Nanobody swaps against a SMI1/KNR4 family protein from Pantoea

The surface that this nanobody covers is mixed. Helices offer greasy side chains, strands add acidic and polar ones, and nearby loops bring glycines and exposed backbone. The target is a SMI1/KNR4 family protein from Pantoea, and the sequence shown may be only one domain of it. The binder is a single-domain antibody of 115 residues, numbered here straight along the chain rather than by an antibody scheme.

Target sequence: MSICSNELAKPFDDISGTLKLELSSKFPDYVALLRMRNGFYGFESALHVFPGTHEHDDFNVFSWNEEKLWRESYGGMTDGHFFFAEDAFGGQFSLKEDGIYSFDPETGESQKMCENLSQWCDAILNDYDFLTGHSLMHQWQIAHGKIKQNQRLVPVIPFVLGGEFSVKNLRAQQSVTAMRARGSIAVQIRDVPDGGTIKLNVDD
Starting binder sequence: EVQLVESGGGLVQTGDSLRLSCAASGSIPSNVAMAWFRQAPGKQRELVARVSLDDRTLYADFAKVRFTISRDTAKQTVYLQMSSLRPEDTAVYYCAVSRASGAYWGQGTQVTVSS

Co-folded model of the target and the binder:
């Protein structure tokens, strides 16, 4: 039903060594997905599934989950997540011990979506526009050209502050840079006392 | 799949109080962040108040003293108690349930405060 890119890395079964064994033992459902296509963009780039590889860029599932890349910007709110996919806006999907979660990059809050990756795939297919941001990514690409690899659409005015889900409020930014900046915002929101007032310092 | 219906808006006088309600229906997690936003004509939508997953509340500066957000998790309903209303509070008020890739929004309820 959906249009997918070519695989982002060599076929998963051609990867050798402890990497393949580690993923297979910890995340058999994710490995099943990677065997079908080892990393891809779907829904006109609105969905990005990271490849299971140790290649040198920051956009494989192992590098993406390294503490120093961007997770440390979230002050512990990423603990227990293994991030394997992202939506048009850099919202993350993760595997945790008890299921599949969505992670809001602006607040660091996460929400259980379902019990396993098969259910996650079904959810995406049933509601891909909402869960990936497909229609807004489509509109943005009509206006600005195709989004580059390793970029996501970041609101100029954060959604948590009332920023519109509209093309005029979106710019393409490098995914790592965007996550680091939004981690700072997420920590500031978390640190507001109960009943307090939001005052945000936005880097850059 | 999720519907949000705001109610309680209307025309009131300066100094009056209003209580807005937003009922959520459909399949939402029982512990989800909910918020009120407002948009006056010609202005950008702005946060009024937010209740987080763990029931912590946050307010915009203009709202902290005069407005109170609360929710009834069993009813999937969020409330905004507004007091000491002023003409500058005139706006369409929207509730939202937000997620990483977007939010469910209601159609909004008009609040008009006359002098």
């Amino acid at each position: 039903m959906s249009i997918c890119s070519n695989e982002l890395a060599k076929p998963f079964d051609d990867i050798s060594g402890t990497l393949k064994l580690e993923l297979s033992s910890k995340f058999p459902d994710y490995v099943a997905l990677l065997r079908m296509r080892n990393g891809f963009y779907g829904f006109e780039s609105a969905l990005h599934v990271f490849p299971g590889t140790h290649e040198h860029d920051d956009f494989n599932v192992f590098s993406w989950n390294e503490e120093k890349l961007w997770r440390e910007s979230y002050g512990g709110m990423t603990d227990g997540h293994f991030f394997f996919a992202e939506d048009a806006f850099g919202g993350q999907f993760s595997l945790k011990e008890d299921g599949i979660y969505s992670f809001d990059p602006e607040t660091g809050e996460s929400q259980k979506m379902c019990e396993n990756l098969s259910q996650w795939c079904d959810a995406i297919l049933n509601d891909y526009d909402f869960l990936t941001g497909h229609s807004l990514m489509h509109q943005w690409q009509i206006a600005h050209g195709k989004i580059k690899q390793n970029q996501r659409l970041v609101p100029v005015i954060p959604f948590v502050l009332g920023g519109e889900f509209s093309v005029k409020n979106l710019r393409a930014q490098q995914s790592v840079t965007a996550m680091r900046a939004r981690g700072s915002i997420a920590v500031q929101i978390r640190d507001v006392p109960d009943g307090g007032t939001i005052k945000l310092n936005v880097d850059d | 799949e999720v519907q949000l219906v705001e109610s309680g808006g209307g025309l009131v006088q300066t100094g009056d109080s209003l209580r807005l309600s937003c009922a959520a229906s459909g399949s939402i997690p029982s512990n989800v962040a909910m918020a009120w936003f407002r948009q006056a004509p010609g202005k950008q939508r702005e946060l009024v108040a937010r209740v987080s997953l763990d029931d912590r509340t946050l307010y915009a500066d203009f709202a902290k003293v005069r407005f109170t957000i609360s929710r009834d998790t069993a009813k999937q309903t969020v409330y905004l108690q507004m007091s000491s209303l002023r003409p500058e509070d005139t706006a369409v008020y929207y509730c939202a349930v937000s997620r990483a890739s977007g939010a469910y929004w209601g159609q909004g309820t008009q609040v008009t405060v006359s002098s």

In the modelled starting complex, the binder's second loop (CDR2) lies along the target's Glu109 and the stretch from Arg190 to Ile198, while its third loop (CDR3) reaches Asp87, Phe103, Asp104, Phe130 and Leu131. Framework residues Phe37, Gln44 and Leu47 cover Ile157 and the stretch from Val160 to Gly162. The structures are computed, and so is every verdict on whether a swap strengthens, weakens or preserves binding; nothing here is measured. Each trial starts from the working design, which changes only when a trial outperforms it.

Trial 1. Binder residue 50 sits in CDR2, and the swap is R50P. How does proline fare in place of arginine?

Result: R50P underperforms in silico by a wide margin, and the working design stays as it is. Arg50 forms a salt bridge with the target's Glu109. Proline has no charge to offer, which probably accounts for much of the loss, and the model no longer places the residue with confidence.

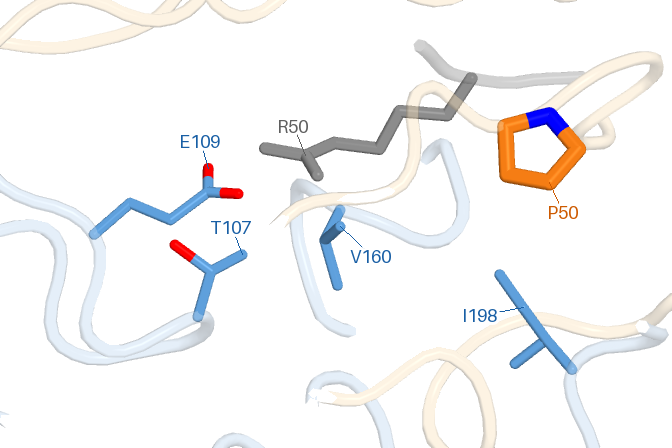
Close-up of R50P laid onto the earlier pose, with the old side chain gray, the new one orange and target residues Thr107, Glu109, Val160 and Ile198 blue. Each close-up shows one of several predicted models, with close polar atoms joined by dashes; only those that persist from model to model count as bonds in the text.

Trial 2. Also in CDR2, the swap D55I trades an acidic side chain for a greasy one. What does that do?

Result: The variant underperforms in silico, so Asp55 is kept. Both the old and the new side chain make only slight contact with the target's Asp194. Elsewhere, the binder's Arg50 now also packs against Val160, and Arg56 packs against Arg190 while its side chain hydrogen-bonds to the backbone of Ile189. These contacts do not explain the loss.

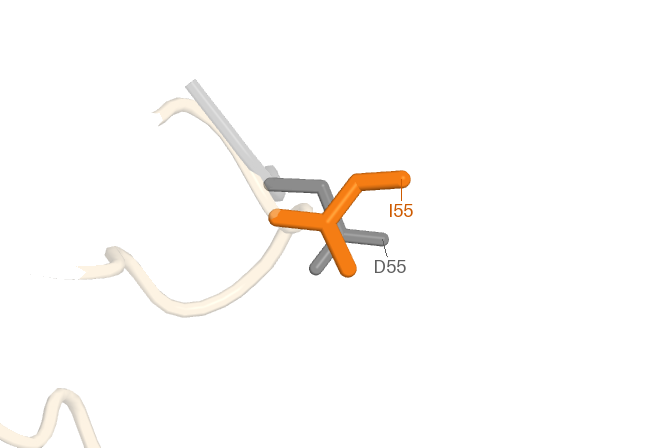
Close-up of D55I, with no target residue close enough to be drawn.

Trial 3. The swap A100L puts a larger greasy side chain in CDR3. Does the extra bulk matter?

Result: A100L performs on par with the working design in silico, and Ala100 stays. Alanine rests against the target's Phe103 and Asp104. Leucine keeps Phe103, gives up Asp104, and adds Gly91, Phe93 and Ser102. The larger side chain touches more of the target, yet no predicted advantage follows.

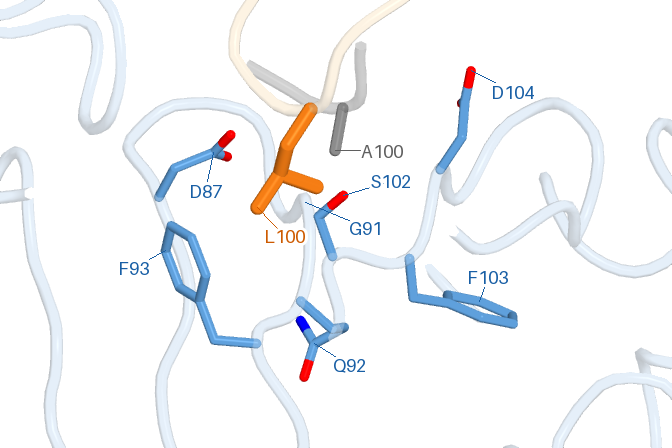
Close-up of A100L, with target residues Asp87, Gly91, Gln92, Phe93, Ser102, Phe103 and Asp104.

Trial 4. In CDR2, the swap L58E replaces a greasy residue with an acidic one. Is the charge tolerated?

Result: By a wide margin, L58E underperforms in silico, and Leu58 remains. Leu58 packs against the target's Ile198, greasy side chain to greasy side chain. A charged glutamate is a poor partner for isoleucine, which likely contributes to the loss. The model finds no reliable position for Glu58.

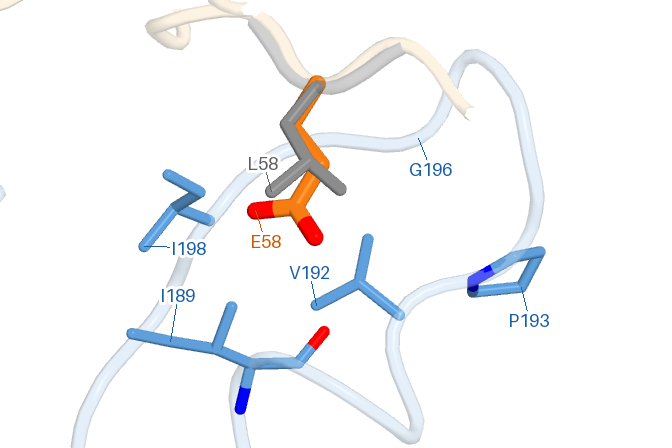
Close-up of L58E laid onto the earlier pose, with target residues Ile189, Val192, Pro193, Gly196 and Ile198.

Trial 5. Two CDR2 swaps come together, R56Y and Y59N. How does the pair do?

Result: The pair underperforms in silico by a wide margin, and neither swap is carried forward. In the working design, the side chain of Arg56 hydrogen-bonds to the backbone of the target's Arg190 and Val192 and packs on Asp194. Tyr59 packs on Gly195, and its backbone pairs with that of Gly196 and Ile198. Neither new residue is placed with confidence. Losing the positive charge beside Asp194 may hurt, but the trial cannot say which swap does the damage.

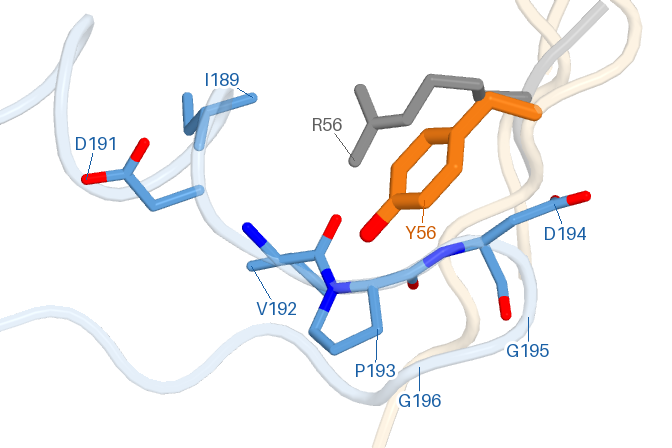
Close-up of R56Y laid onto the earlier pose, with target residues Ile189, Asp191, Val192, Pro193, Asp194, Gly195 and Gly196.

Trial 6. A33Y in CDR1, the first loop, is combined with R50K in CDR2. Can lysine stand in for arginine while tyrosine fills the neighboring loop?

Result: Together they underperform in silico by a wide margin, so Ala33 and Arg50 stay. Lys50 keeps the salt bridge with the target's Glu109 and also packs on Val160. Position 33 shifts from light contact with Glu109 to light contact with Asp104, Phe159 and Val160. CDR1 gains contacts: Pro29 packs on Phe130, Ser30 bonds to the backbone of Lys112, and Asn31 bonds to Ser102. In exchange, Leu47 loses its backbone pairing with Leu161, and Leu53 leaves Glu109. Tyrosine's bulk may disturb the fit, though the pair leaves that unproven.

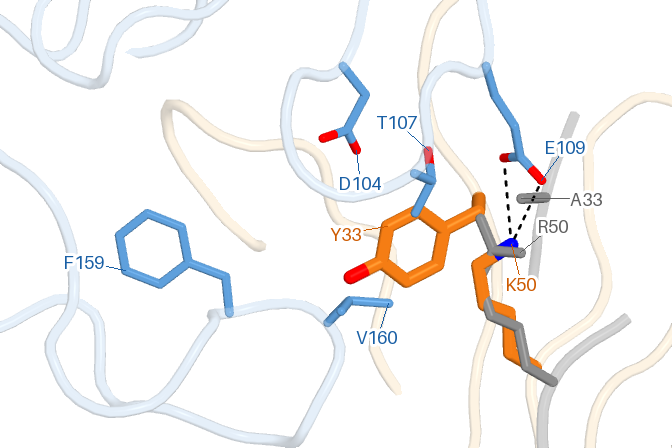
Close-up of R50K and A33Y, with target residues Asp104, Thr107, Glu109, Phe159 and Val160.

Trial 7. V32A in CDR1 is paired with Y59K in CDR2. What becomes of the working design?

Result: The pair outperforms it in silico, and both swaps are carried forward. Residue 32 makes only slight contact with the target's Gln111 before and after. Lys59 gives up tyrosine's packing on Gly195 but keeps the backbone hydrogen bonds with Gly196 and Ile198, while the binder's Leu53 now packs on Gln111. Since those bonds do not depend on the side chain, position 59 can plausibly accept the change. How much each swap contributes remains unknown.

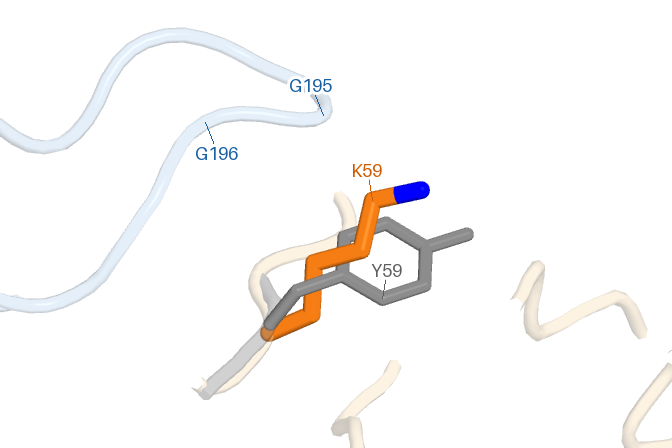
Close-up of Y59K, with target residues Gly195 and Gly196.

Trial 8. In CDR3, the swap R99F exchanges a charged side chain for an aromatic one. Is that a good trade here?

Result: R99F outperforms the working design in silico and joins it. Arg99 packs on the target's Phe130; Phe99 covers both Phe130 and Leu131. The side chain of the binder's Ser101 also gains a hydrogen bond to the backbone of Gly91. A greasy aromatic ring probably suits this greasy patch better than a charge does.

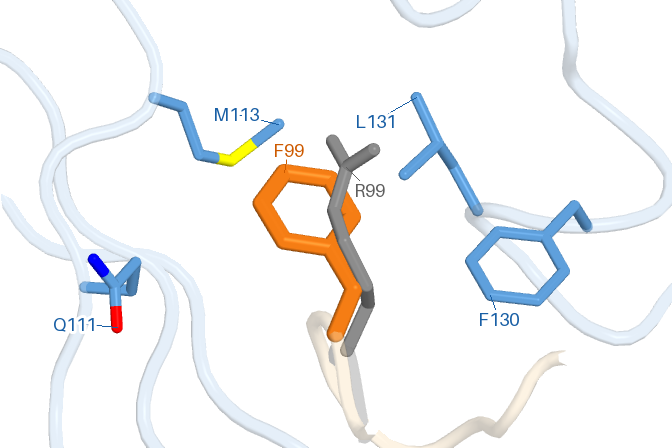
Close-up of R99F, with target residues Gln111, Met113, Phe130 and Leu131.

Trial 9. T57I in CDR2 is tested with G102H in CDR3. What does the combination do?

Result: In silico, the combination underperforms, and Thr57 and Gly102 stay. Thr57 bonds to the target's Asp194 and Gly195 through both its backbone and its side chain. Ile57 keeps the backbone bonds and packs on Gly195, but isoleucine cannot replace the side-chain bonds. His102 goes from light contact to bonds with Asp87 and the backbone of Phe130, along with packing on Phe89, Phe130 and Phe165. Meanwhile, Ser101 loses its bond to Gly91. The lost polar contacts may outweigh the gains, but the swaps are not separated.

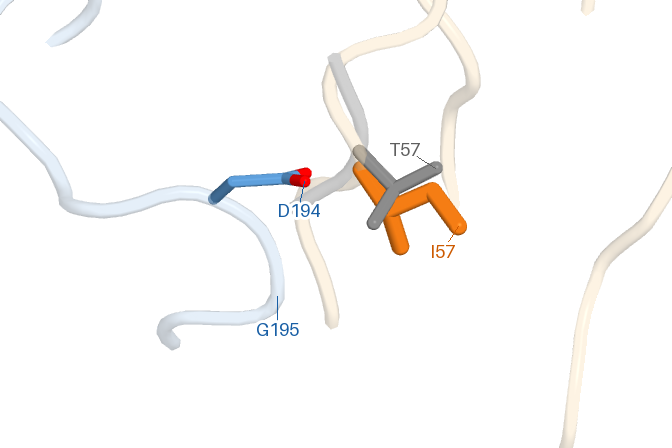
Close-up of T57I, with target residues Asp194 and Gly195.

Trial 10. The swap S101A removes a single hydroxyl group from CDR3. How much can that matter?

Result: S101A underperforms in silico, so Ser101 is retained. In the working design, its side chain bonds to the target's Asp87 and to the backbone of Gly91, and it packs on Phe89. Ala101 still packs on Asp87 and Phe89, and adds Thr132. The neighboring Ala100 gains Leu131, and Ala103 gains Phe165. The likeliest reason for the loss is that alanine cannot make serine's side-chain hydrogen bonds.

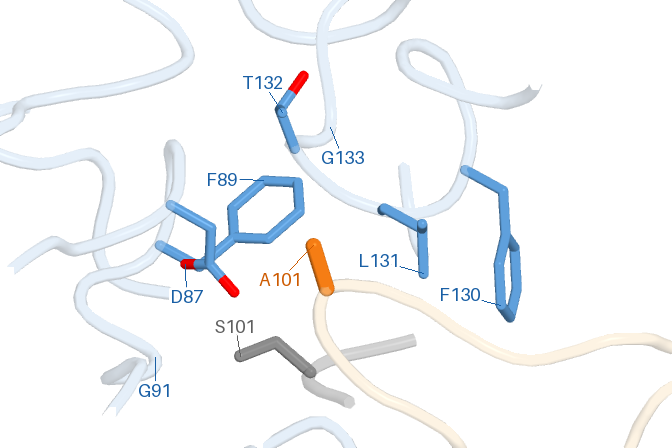
Close-up of S101A, with target residues Asp87, Phe89, Gly91, Phe130, Leu131, Thr132 and Gly133.

Trial 11. A33L in CDR1 and L53Y in CDR2 both enlarge a side chain. Is there room for them?

Result: The double variant underperforms in silico by a wide margin, and both original residues stay. Ala33 only grazes the target's Glu109, while Leu53 packs on Glu109 and Gln111. With the swaps, neither residue gets a dependable placement. Crowding is a reasonable suspicion, but the trial cannot assign it to one position.

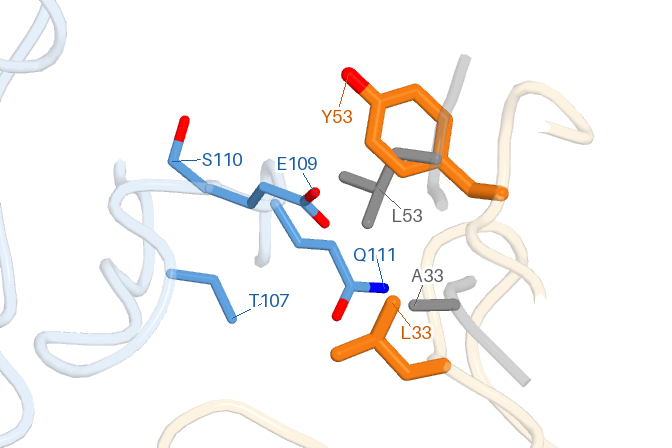
Close-up of L53Y and A33L, with target residues Thr107, Glu109, Ser110 and Gln111.

Trial 12. K59Y, which restores the starting residue in CDR2, is joined with S101A in CDR3. Does the pair hold up?

Result: It underperforms in silico, leaving Lys59 and Ser101 in place. Tyr59 regains its packing on the target's Gly195 and keeps the backbone bonds with Gly196 and Ile198. Ala101 packs on Asp87, Phe89, Leu131 and Thr132 but again lacks serine's hydrogen bonds, and Ala103 packs on Phe165. Trial 10 shows that S101A is unfavorable on its own, which may be enough to explain this result; the effect of K59Y stays open.

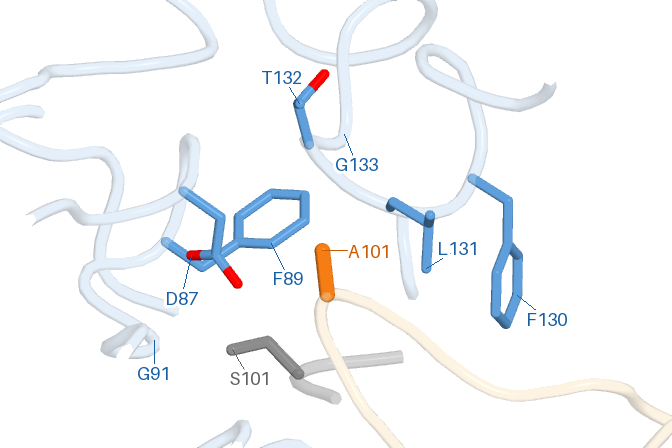
Close-up of S101A from the paired variant, with target residues Asp87, Phe89, Gly91, Phe130, Leu131, Thr132 and Gly133.

Trial 13. The swap L53N puts a polar side chain in CDR2 where a greasy one sits. Does the surface object?

Result: L53N performs on par in silico, and Leu53 stays. Leucine packs on the target's Glu109 and Gln111. Asparagine keeps Glu109, loses Gln111, and gains a side-chain hydrogen bond to the backbone of Ser110. The new polar contact may offset the lost packing.

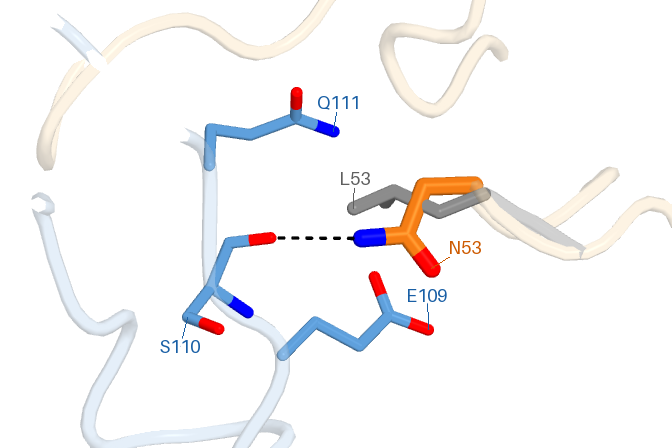
Close-up of L53N, with target residues Glu109, Ser110 and Gln111.

Trial 14. R50H in CDR2 is combined with A103Y in CDR3. What happens when both loops change?

Result: The pair underperforms in silico by a wide margin, so neither swap is kept. Arg50 has a salt bridge with the target's Glu109 and packs on Val160; His50 only brushes both. Tyr103 gains packing on Phe159 and Phe165, but framework contacts disappear, with Gln44 leaving Ile157 and Arg45 losing its bond to the backbone of Gly162. The missing salt bridge is a likely contributor, though A103Y may share the blame.

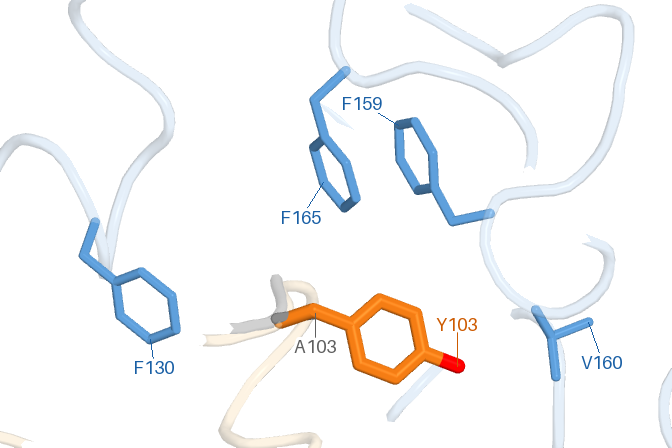
Close-up of A103Y, with target residues Phe130, Phe159, Val160 and Phe165.

Trial 15. Two CDR3 swaps, G102Q and Y104K, are made at once. Do longer polar side chains help at this end of the loop?

Result: They underperform in silico, and Gly102 and Tyr104 remain. Gln102 packs on the target's Phe89 and Phe130, where glycine makes only light contact with Phe130 and Phe165. Lys104 still packs on Phe130, as tyrosine does. Ser101, however, loses its bond to the backbone of Gly91. That loss may matter, but the two swaps cannot be told apart.

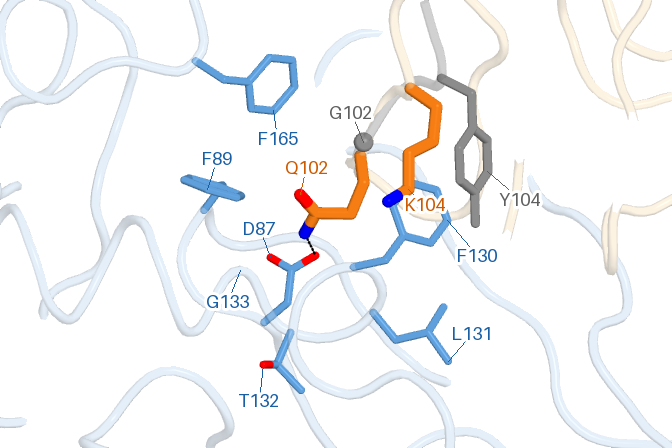
Close-up of G102Q and Y104K, with target residues Asp87, Phe89, Phe130, Leu131, Thr132, Gly133 and Phe165.

The best design overall is therefore the one reached in trial 8. It carries V32A, Y59K and R99F, and it outperforms the starting design in silico by a wide margin.

Final binder sequence: EVQLVESGGGLVQTGDSLRLSCAASGSIPSNAAMAWFRQAPGKQRELVARVSLDDRTLKADFAKVRFTISRDTAKQTVYLQMSSLRPEDTAVYYCAVSFASGAYWGQGTQVTVSS

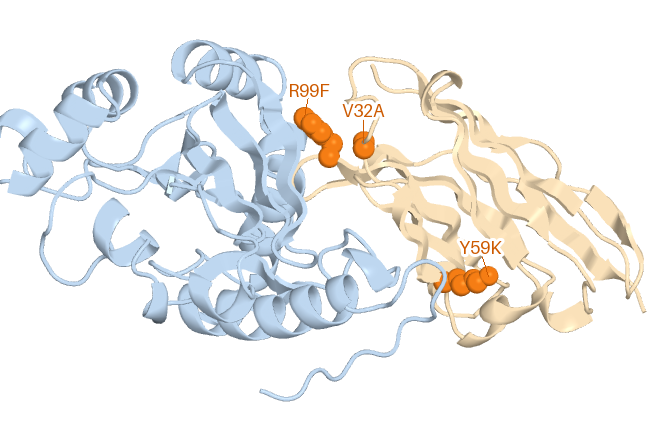
The whole final complex, with the target pale blue, the binder pale orange and the side chains that differ from the start shown as orange spheres.

What does this target want from a binder? The predictions favor arginine at position 50, facing the target's Glu109: proline alone is heavily penalized, and the lysine and histidine variants also fall well short, though each came with a second swap. They favor a greasy residue at 58 against Ile198, not an acid. At 99 they prefer an aromatic ring over Phe130 and Leu131, and at 101 a small side chain that can hydrogen-bond to Asp87 and Gly91, as serine does and alanine does not.

Other lessons are softer. Arg56 and Thr57 make polar contacts around Arg190 to Gly195 and look worth keeping, but they were changed only in pairs. Lysine at 59 belongs to a winning pair, without proof that it is the cause. Positions 53 and 100 tolerate some change: asparagine matches leucine at 53, and leucine matches alanine at 100. Larger residues at 33, and side chains added at 102, appear only in losing pairs, so caution is sensible there. Asp55 is best left alone, for reasons the contacts do not reveal. Above all, added contacts do not guarantee a better prediction, especially when existing hydrogen bonds or a salt bridge are lost.